# Antibody mutations against a bacterial nucleotidyltransferase domain protein

The surface this antibody covers runs across the strands of a bacterial polymerase beta nucleotidyltransferase domain-containing protein and onto the neighboring loops and helices. The loops are largely polar, while one helix offers leucines and lysines to pack against.

Target sequence: MKFEIKENLKNLRLETIEDLKRFLKEFFKNEQVNIYLFGSRAREDNTPFSDVDIGFLADHDISDKLVLLREVLEESNFPYKVDLVDLSSNGELLKIALKEGKRWL

Starting antibody variable domains: VH: EVQLVQSGAEVKKPGSSVKVSCKASGGIFSNQAYSWVRQAPGQGLEWMGAIAPILDTTNYAQKFQGRVTITADESTSTAYMELSSLRSEDTAVYYCARDLSSIGYLYYWGQGTLVTVSS VL: NFMLTQPHSVSESPGKTVTISCTRSSGSIDDDRVQWYQQRPGSAPTTVIYESDLRQSGVPDRFSGSIDSSSNSASLTISGLKTEDEADYYCQSEDESLGVVIFGGGTKLTVL

Predicted complex (target, then binder):
Amino acid sequence: MKFEIKENLKNLRLETIEDLKRFLKEFFKNEQVNIYLFGSRAREDNTPFSDVDIGFLADHDISDKLVLLREVLEESNFPYKVDLVDLSSNGELLKIALKEGKRWL
Amino acid sequence: EVQLVQSGAEVKKPGSSVKVSCKASGGIFSNQAYSWVRQAPGQGLEWMGAIAPILDTTNYAQKFQGRVTITADESTSTAYMELSSLRSEDTAVYYCARDLSSIGYLYYWGQGTLVTVSS
Amino acid sequence: NFMLTQPHSVSESPGKTVTISCTRSSGSIDDDRVQWYQQRPGSAPTTVIYESDLRQSGVPDRFSGSIDSSSNSASLTISGLKTEDEADYYCQSEDESLGVVIFGGGTKLTVL
């Protein structure tokens, strides 16, 4: 998994938010997980430099996969700071994601 | 592992009400949405409504507005559907179904509850 | 609300391929995610496809979902048909603007 994902990242350029969305769909394609863009980019009141807030909701433990995902994004040259949030353990952020977020998966 | 276990079959008279329970296990109850879907004999699936406890919201299909009440009890991890003013055409199997947080994706289904409405 | 229209029944022989259509009456099929459920007689439905083309965990790869924007439809394709695939199949979408769930009328698949 980790080696395979790192090889895919070397061959995929992550330059835009849409590139990130497409990558995350592939990264989680065989798992039952909801993915939300939330925060200022979902509200469309962001600046060009705003963080990308991404929330993940699952009925199973995805913490190891999120650790791997953080490592992959840190090793990439993706130009935005990405905040990865496990919504299963944060009810206030889950409420925000559900009310004003955009579901990516 | 998520499981949804529904209350047993019921026989009701026209004009009465029925309340079907759906006990959930696995995951955090309030983080998930619970839909109710019915199926009359030989017919297709018909969505009745859903509750999202974390948002404190309930949505109903227009056909059932005013007759259906969907509730959730977090302390028992149980969702309920109550249908009032029963008619013979309400004879159906009633399913609860859960998705992660959205009413639009019904990943887990209960076993179904047969409600028969007859004189 | 929009409607989702499916053929009432389809049949095909074991080993062959069948496609079940799901046509959306108004708005674009691309606007809302499409799920596919399998229901065997006497059983609750189970999910086979979500997000229009993703297989649920444990579903064989001979099941696939697709979208055709030009015909405003979704399709469930089952290749290498087996007798255990005989079931009713429902497409489903959510109208997110109204917060309601819409099912297709269902398709009975017979494997002969």

All structures and outcomes here come from computation, and none has been checked by experiment. Numbering is sequential along each chain. Antibody residues are labeled heavy or light, and all others belong to the target. Each step is compared with the baseline, the best design up to that point.

Step 1. Light L54F changes a CDR-L2 leucine that only grazes target Leu105. Predicted binding is about the same, so the baseline stays. The phenylalanine reaches target Lys29, but that contact apparently adds little here.

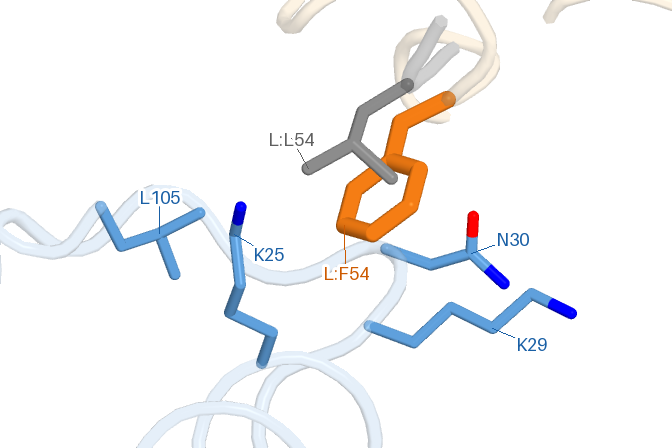
Light L54F near target Lys25, Lys29, Asn30 and Leu105, with the old side chain gray, the new one orange and target residues blue. The close-ups each come from a single predicted structure, whose polar contacts are dashed; the text counts only contacts that most of the models share.

Step 2. Heavy Y107F removes the hydroxyl from a CDR-H3 tyrosine resting against target Gln32. The mutation is computed to be neutral and is not kept. The ring still meets Gln32, suggesting that the hydroxyl is dispensable. Heavy Arg98 also gains a salt bridge to target Asp59, with no evident benefit.

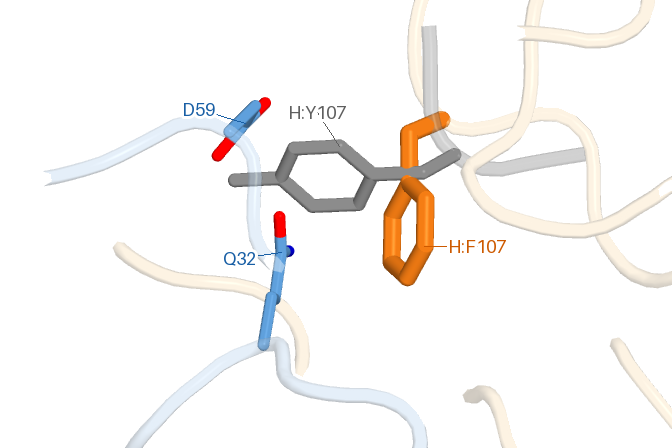
Heavy Y107F with target Gln32 and Asp59.

Step 3. Heavy L100F/S101R/Y107P alters CDR-H3. Heavy Leu100 lies against target Gln32, Val33, Asn34, Ala58 and Asp59, heavy Ser101 hydrogen-bonds to target Asn34 and Tyr36, and heavy Tyr107 contacts Gln32. The variant is predicted to bind worse and is dropped. Its placement on the target is uncertain. The bulkier side chains or proline's backbone constraint could be responsible.

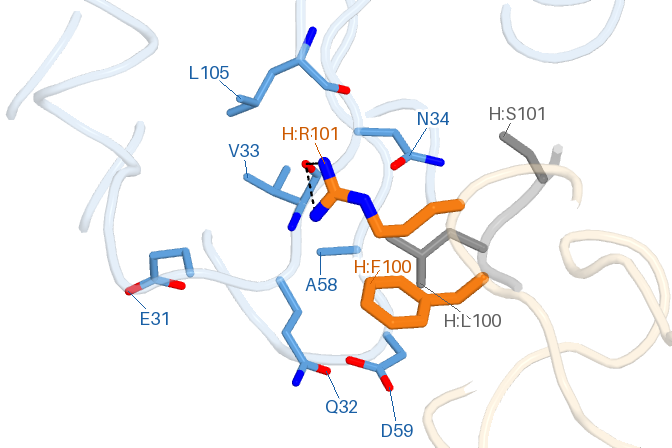
Heavy L100F/S101R with target residues including Gln32, Asn34 and Asp59.

Step 4. Heavy I54Q/S101Y comes with light Y50F. Heavy Ile54 in CDR-H2 sits on target Gly91 and Leu94, heavy Ser101 bonds to Asn34 and Tyr36, and light Tyr50 in the framework brushes Glu31 and Gln32. The result is a large predicted loss, and the baseline stands. No reliable bound structure emerges. A polar glutamine on a hydrophobic patch or a ring crowding the serine's site could explain it, but neither is tested alone.

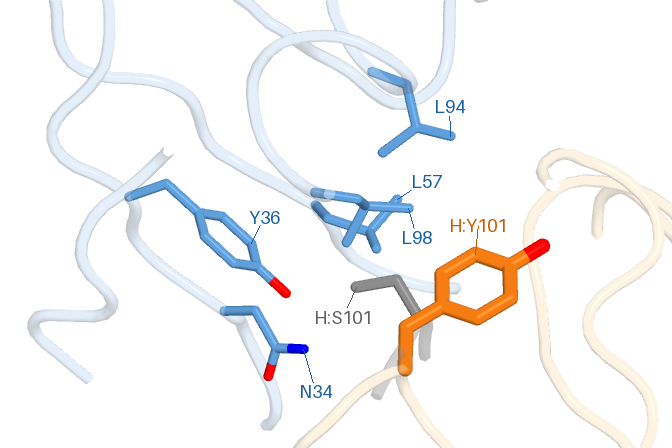
Heavy S101Y with target Asn34, Tyr36, Leu57, Leu94 and Leu98.

Step 5. Heavy Q32K puts a positive charge in CDR-H1, where the glutamine lightly touches target Asp59. Predicted binding hardly moves, and the glutamine stays. The lysine and heavy Arg98 both form salt bridges with Asp59, and heavy Ser101 meets Leu57, but heavy Asn31 loses its hydrogen bond to the Ser88 backbone. These changes may cancel out.

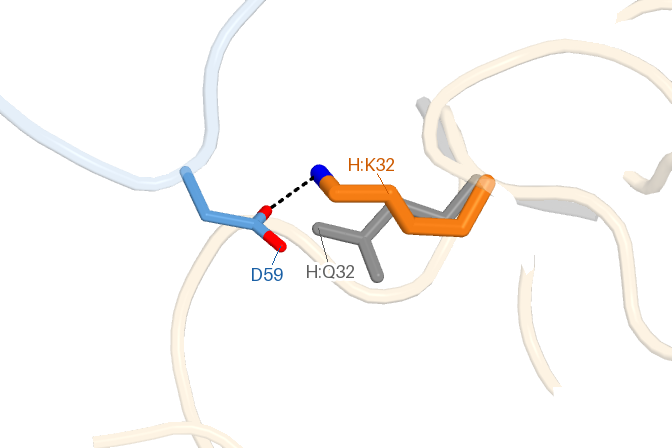
Heavy Q32K with target Asp59.

Step 6. Heavy L55H replaces a CDR-H2 leucine nestled among target Lys95, Leu98 and Lys99. This is computed to be strongly unfavorable and is discarded. The new contacts cannot be assigned with confidence. Leucine and the hydrocarbon stems of lysines make a greasy patch, which probably suits a polar histidine poorly.

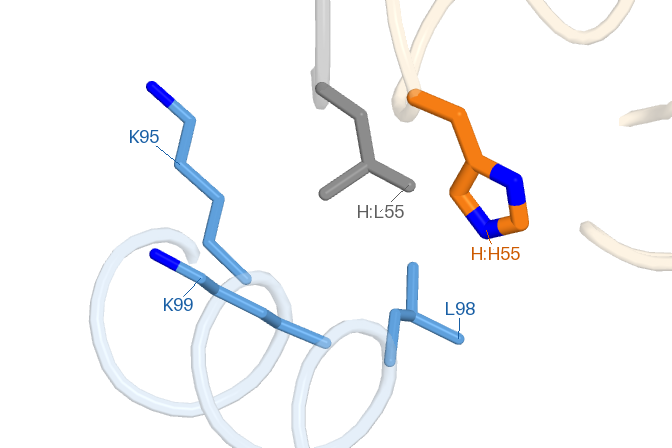
Heavy L55H with target Lys95, Leu98 and Lys99.

Step 7. Heavy L100I shifts the branch point of the side chain that spans target Gln32 to Asn34, Ala58 and Asp59. The prediction is essentially unchanged, so leucine remains. Isoleucine keeps the packing on Gln32 and Asn34, and its backbone hydrogen-bonds to Asn34, perhaps making up for the contacts it gives up.

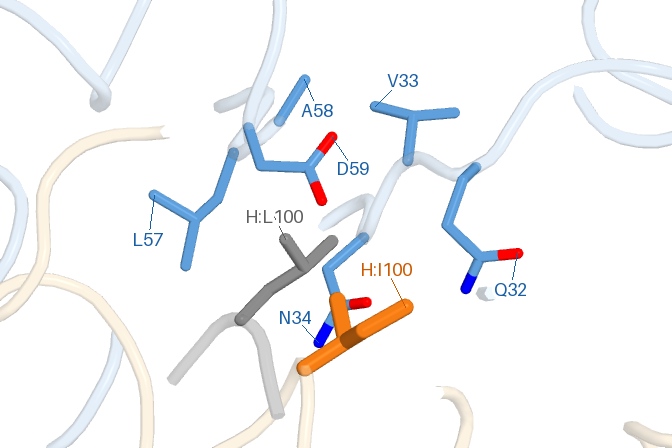
Heavy L100I with target residues including Gln32, Asn34 and Ala58.

Step 8. Heavy N31I/L100M/S101L spans two loops. Heavy Asn31 bonds to the target Ser88 backbone and touches Leu94, while heavy Leu100 and Ser101 engage the patch around Asn34. A predicted loss follows, and the set is dropped. With no dependable bound structure the cause is unclear, though two hydrogen-bonding side chains have become nonpolar.

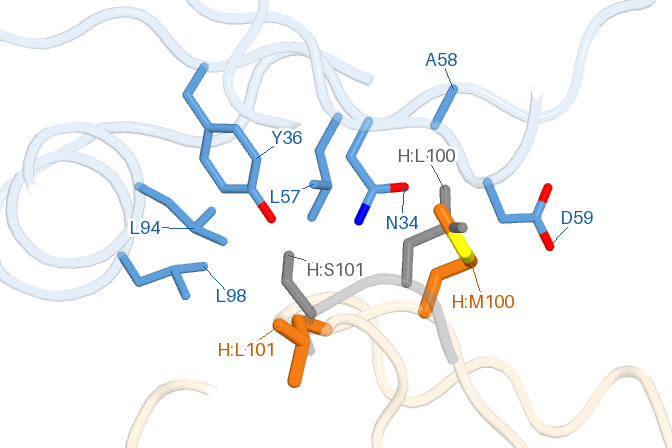
Heavy L100M/S101L with target residues including Asn34, Tyr36 and Leu57.

Step 9. Heavy I54V/L100I is paired with light R33W. Heavy Ile54 contacts target Gly91 and Leu94, heavy Leu100 covers the Asn34 patch, and light Arg33 in CDR-L1 lies against target Arg103 despite their like charges. The variant is predicted to bind much worse and is set aside. Its contacts are uncertain. Since heavy L100I is neutral alone, suspicion falls on the shorter valine, the bulky tryptophan or the combination.

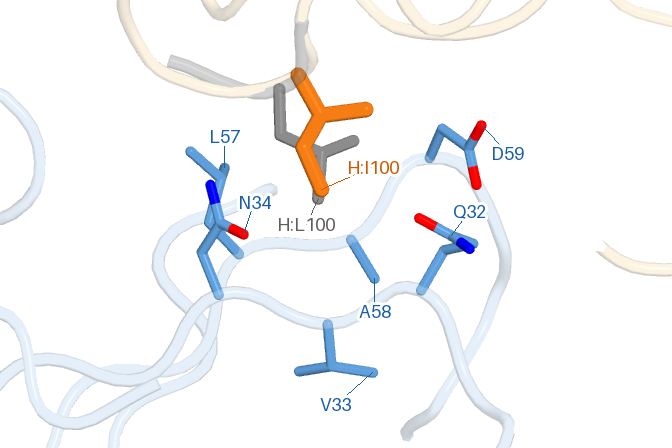
Heavy L100I with target residues including Val33, Leu57 and Asp59.

Step 10. Heavy L100Y places an aromatic ring where leucine bridges the target's Asn34 and Asp59 regions. There is no clear predicted change, and the baseline holds. Tyrosine rests on both residues and hydrogen-bonds to Asp59, which may offset its narrower packing.

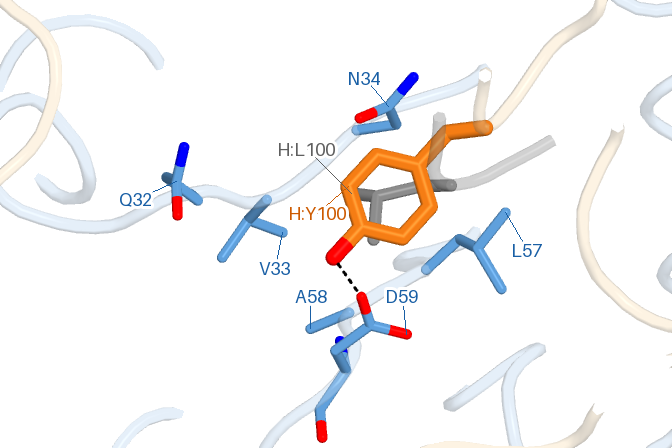
Heavy L100Y with target residues including Asn34, Ala58 and Asp59.

Step 11. Light Q56P changes a CDR-L2 glutamine that skims target Gln32. It is computed to make little difference and is not adopted. Proline's contact is just as faint, suggesting that little depends on this side chain here.

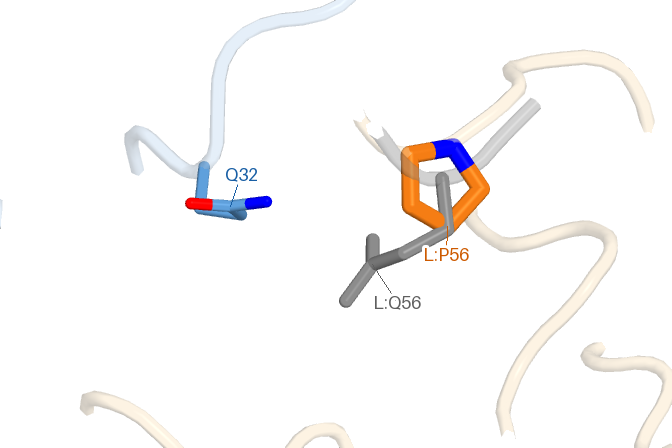
Light Q56P with target Gln32.

Step 12. Heavy A52L enlarges a CDR-H2 alanine that has no consistent target contact. The mutation is computed to be favorable and joins the baseline. Leucine only just reaches target Leu98, too little contact to explain the result. It may fill space beside the helix or steady its own loop.

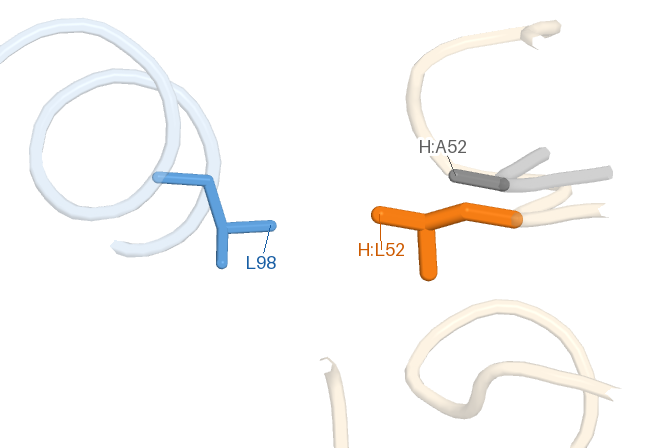
Heavy A52L with target Leu98.

Step 13. Heavy S101L replaces the serine that bonds to target Asn34 and Tyr36 and now also touches Leu98. The predicted loss is large, so serine stays. The variant cannot be placed reliably, but a leucine side chain cannot form those hydrogen bonds and needs more room. A need for a small polar residue here would also fit steps 3, 4 and 8.

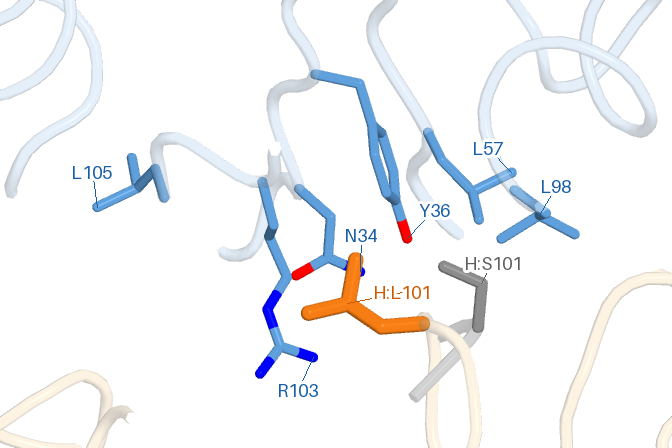
Heavy S101L with target residues including Asn34, Tyr36 and Leu98.

Step 14. Heavy Q32Y/Y108H comes with light L54F. Heavy Gln32 grazes target Asp59, heavy Tyr108 in CDR-H3 hydrogen-bonds to it, and light Leu54 brushes Leu105. The design is predicted to bind much better, and all three mutations enter the baseline. Both new heavy residues touch Asp59 only lightly, and heavy Leu100 loses its packing on target Gln32. Light Phe54 lies against Lys29, Asn30 and Leu105, while the light Arg55 backbone bonds to Asn30. A closer fit of CDR-L2 may contribute, but light L54F alone is neutral in step 1, so no single mutation can take the credit.

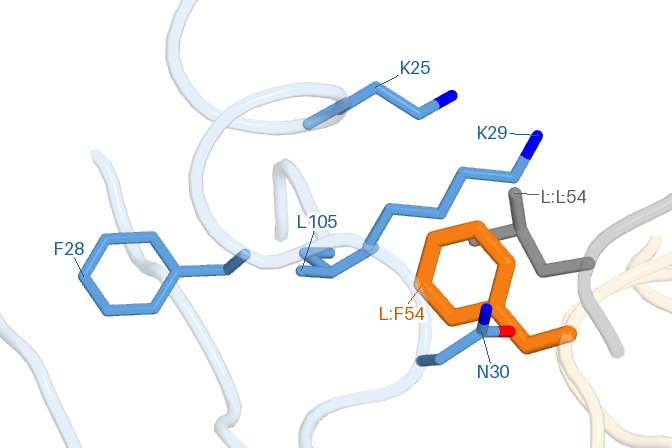
Light L54F with target Lys25, Phe28, Lys29, Asn30 and Leu105.

Step 15. Heavy Y105S shrinks a CDR-H3 tyrosine that leans on target Arg103 and hydrogen-bonds to it. This gives a predicted gain and is carried forward. Serine makes no lasting target contact, while heavy Tyr32 now packs against Leu57. Removing the ring may let neighboring loops settle more closely.

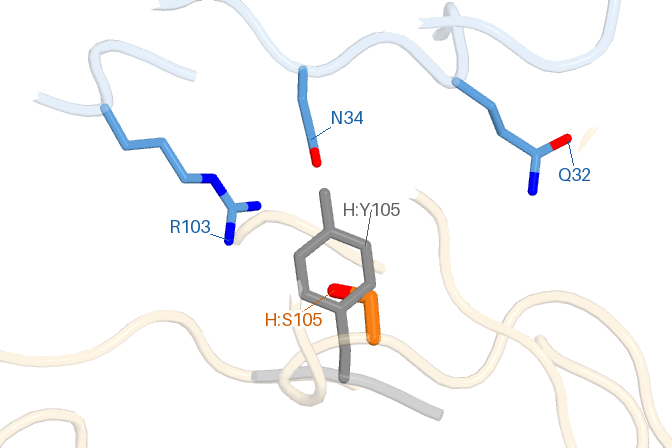
Heavy Y105S with target Gln32, Asn34 and Arg103.

Step 16. Heavy Y107F is applied to the current baseline, where the tyrosine still rests on target Gln32. Predicted binding stays level, and tyrosine is retained. Phenylalanine preserves the contact, again suggesting that the ring is enough.

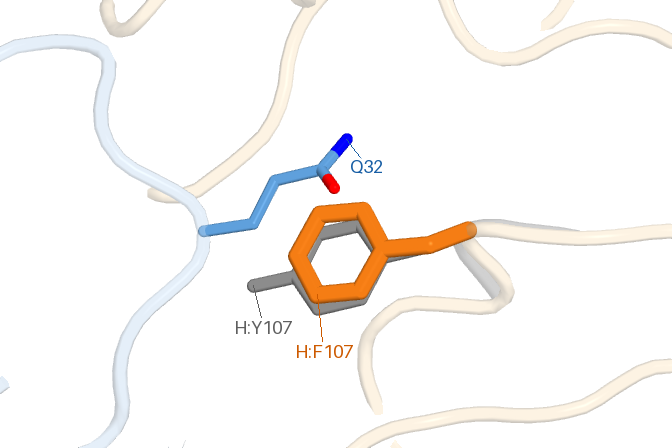
Heavy Y107F with target Gln32.

The best design comes from step 15. It carries heavy Q32Y/A52L/Y105S/Y108H and light L54F, has a confidently modeled interface, and is predicted to bind much better than the start.

Final sequence: VH: EVQLVQSGAEVKKPGSSVKVSCKASGGIFSNYAYSWVRQAPGQGLEWMGAILPILDTTNYAQKFQGRVTITADESTSTAYMELSSLRSEDTAVYYCARDLSSIGSLYHWGQGTLVTVSS VL: NFMLTQPHSVSESPGKTVTISCTRSSGSIDDDRVQWYQQRPGSAPTTVIYESDFRQSGVPDRFSGSIDSSSNSASLTISGLKTEDEADYYCQSEDESLGVVIFGGGTKLTVL

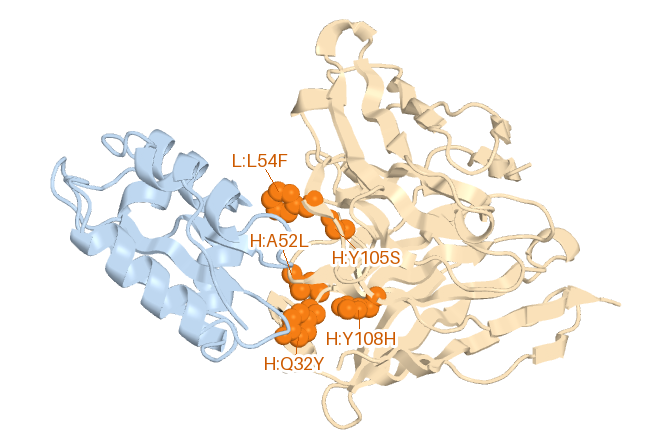
The final complex, with the target pale blue, the antibody pale orange and side chains that differ from the start as orange spheres.

On this target, the predictions favor a small hydrogen-bonding residue flanked by hydrophobic packing. Heavy Ser101 supplies the bonds to target Asn34 and Tyr36. Next to it, heavy position 100 accepts leucine, isoleucine or tyrosine. Heavy Ile54 and Leu55 cover the helix from Gly91 to Lys99, and leucine is preferred to alanine at heavy position 52.

Around this center, the favored combination sets heavy Tyr32 against target Leu57 and Asp59, heavy His108 in a hydrogen bond with Asp59 in the final model, and light Phe54 against Lys29, Asn30 and Leu105. Light Glu51 keeps a salt bridge to Arg103, though it is never varied. Either tyrosine or phenylalanine serves at heavy position 107, and serine is preferred to tyrosine at heavy position 105. Above all, the predictions favor avoiding bulky side chains at heavy position 101 and a polar ring in place of heavy Leu55.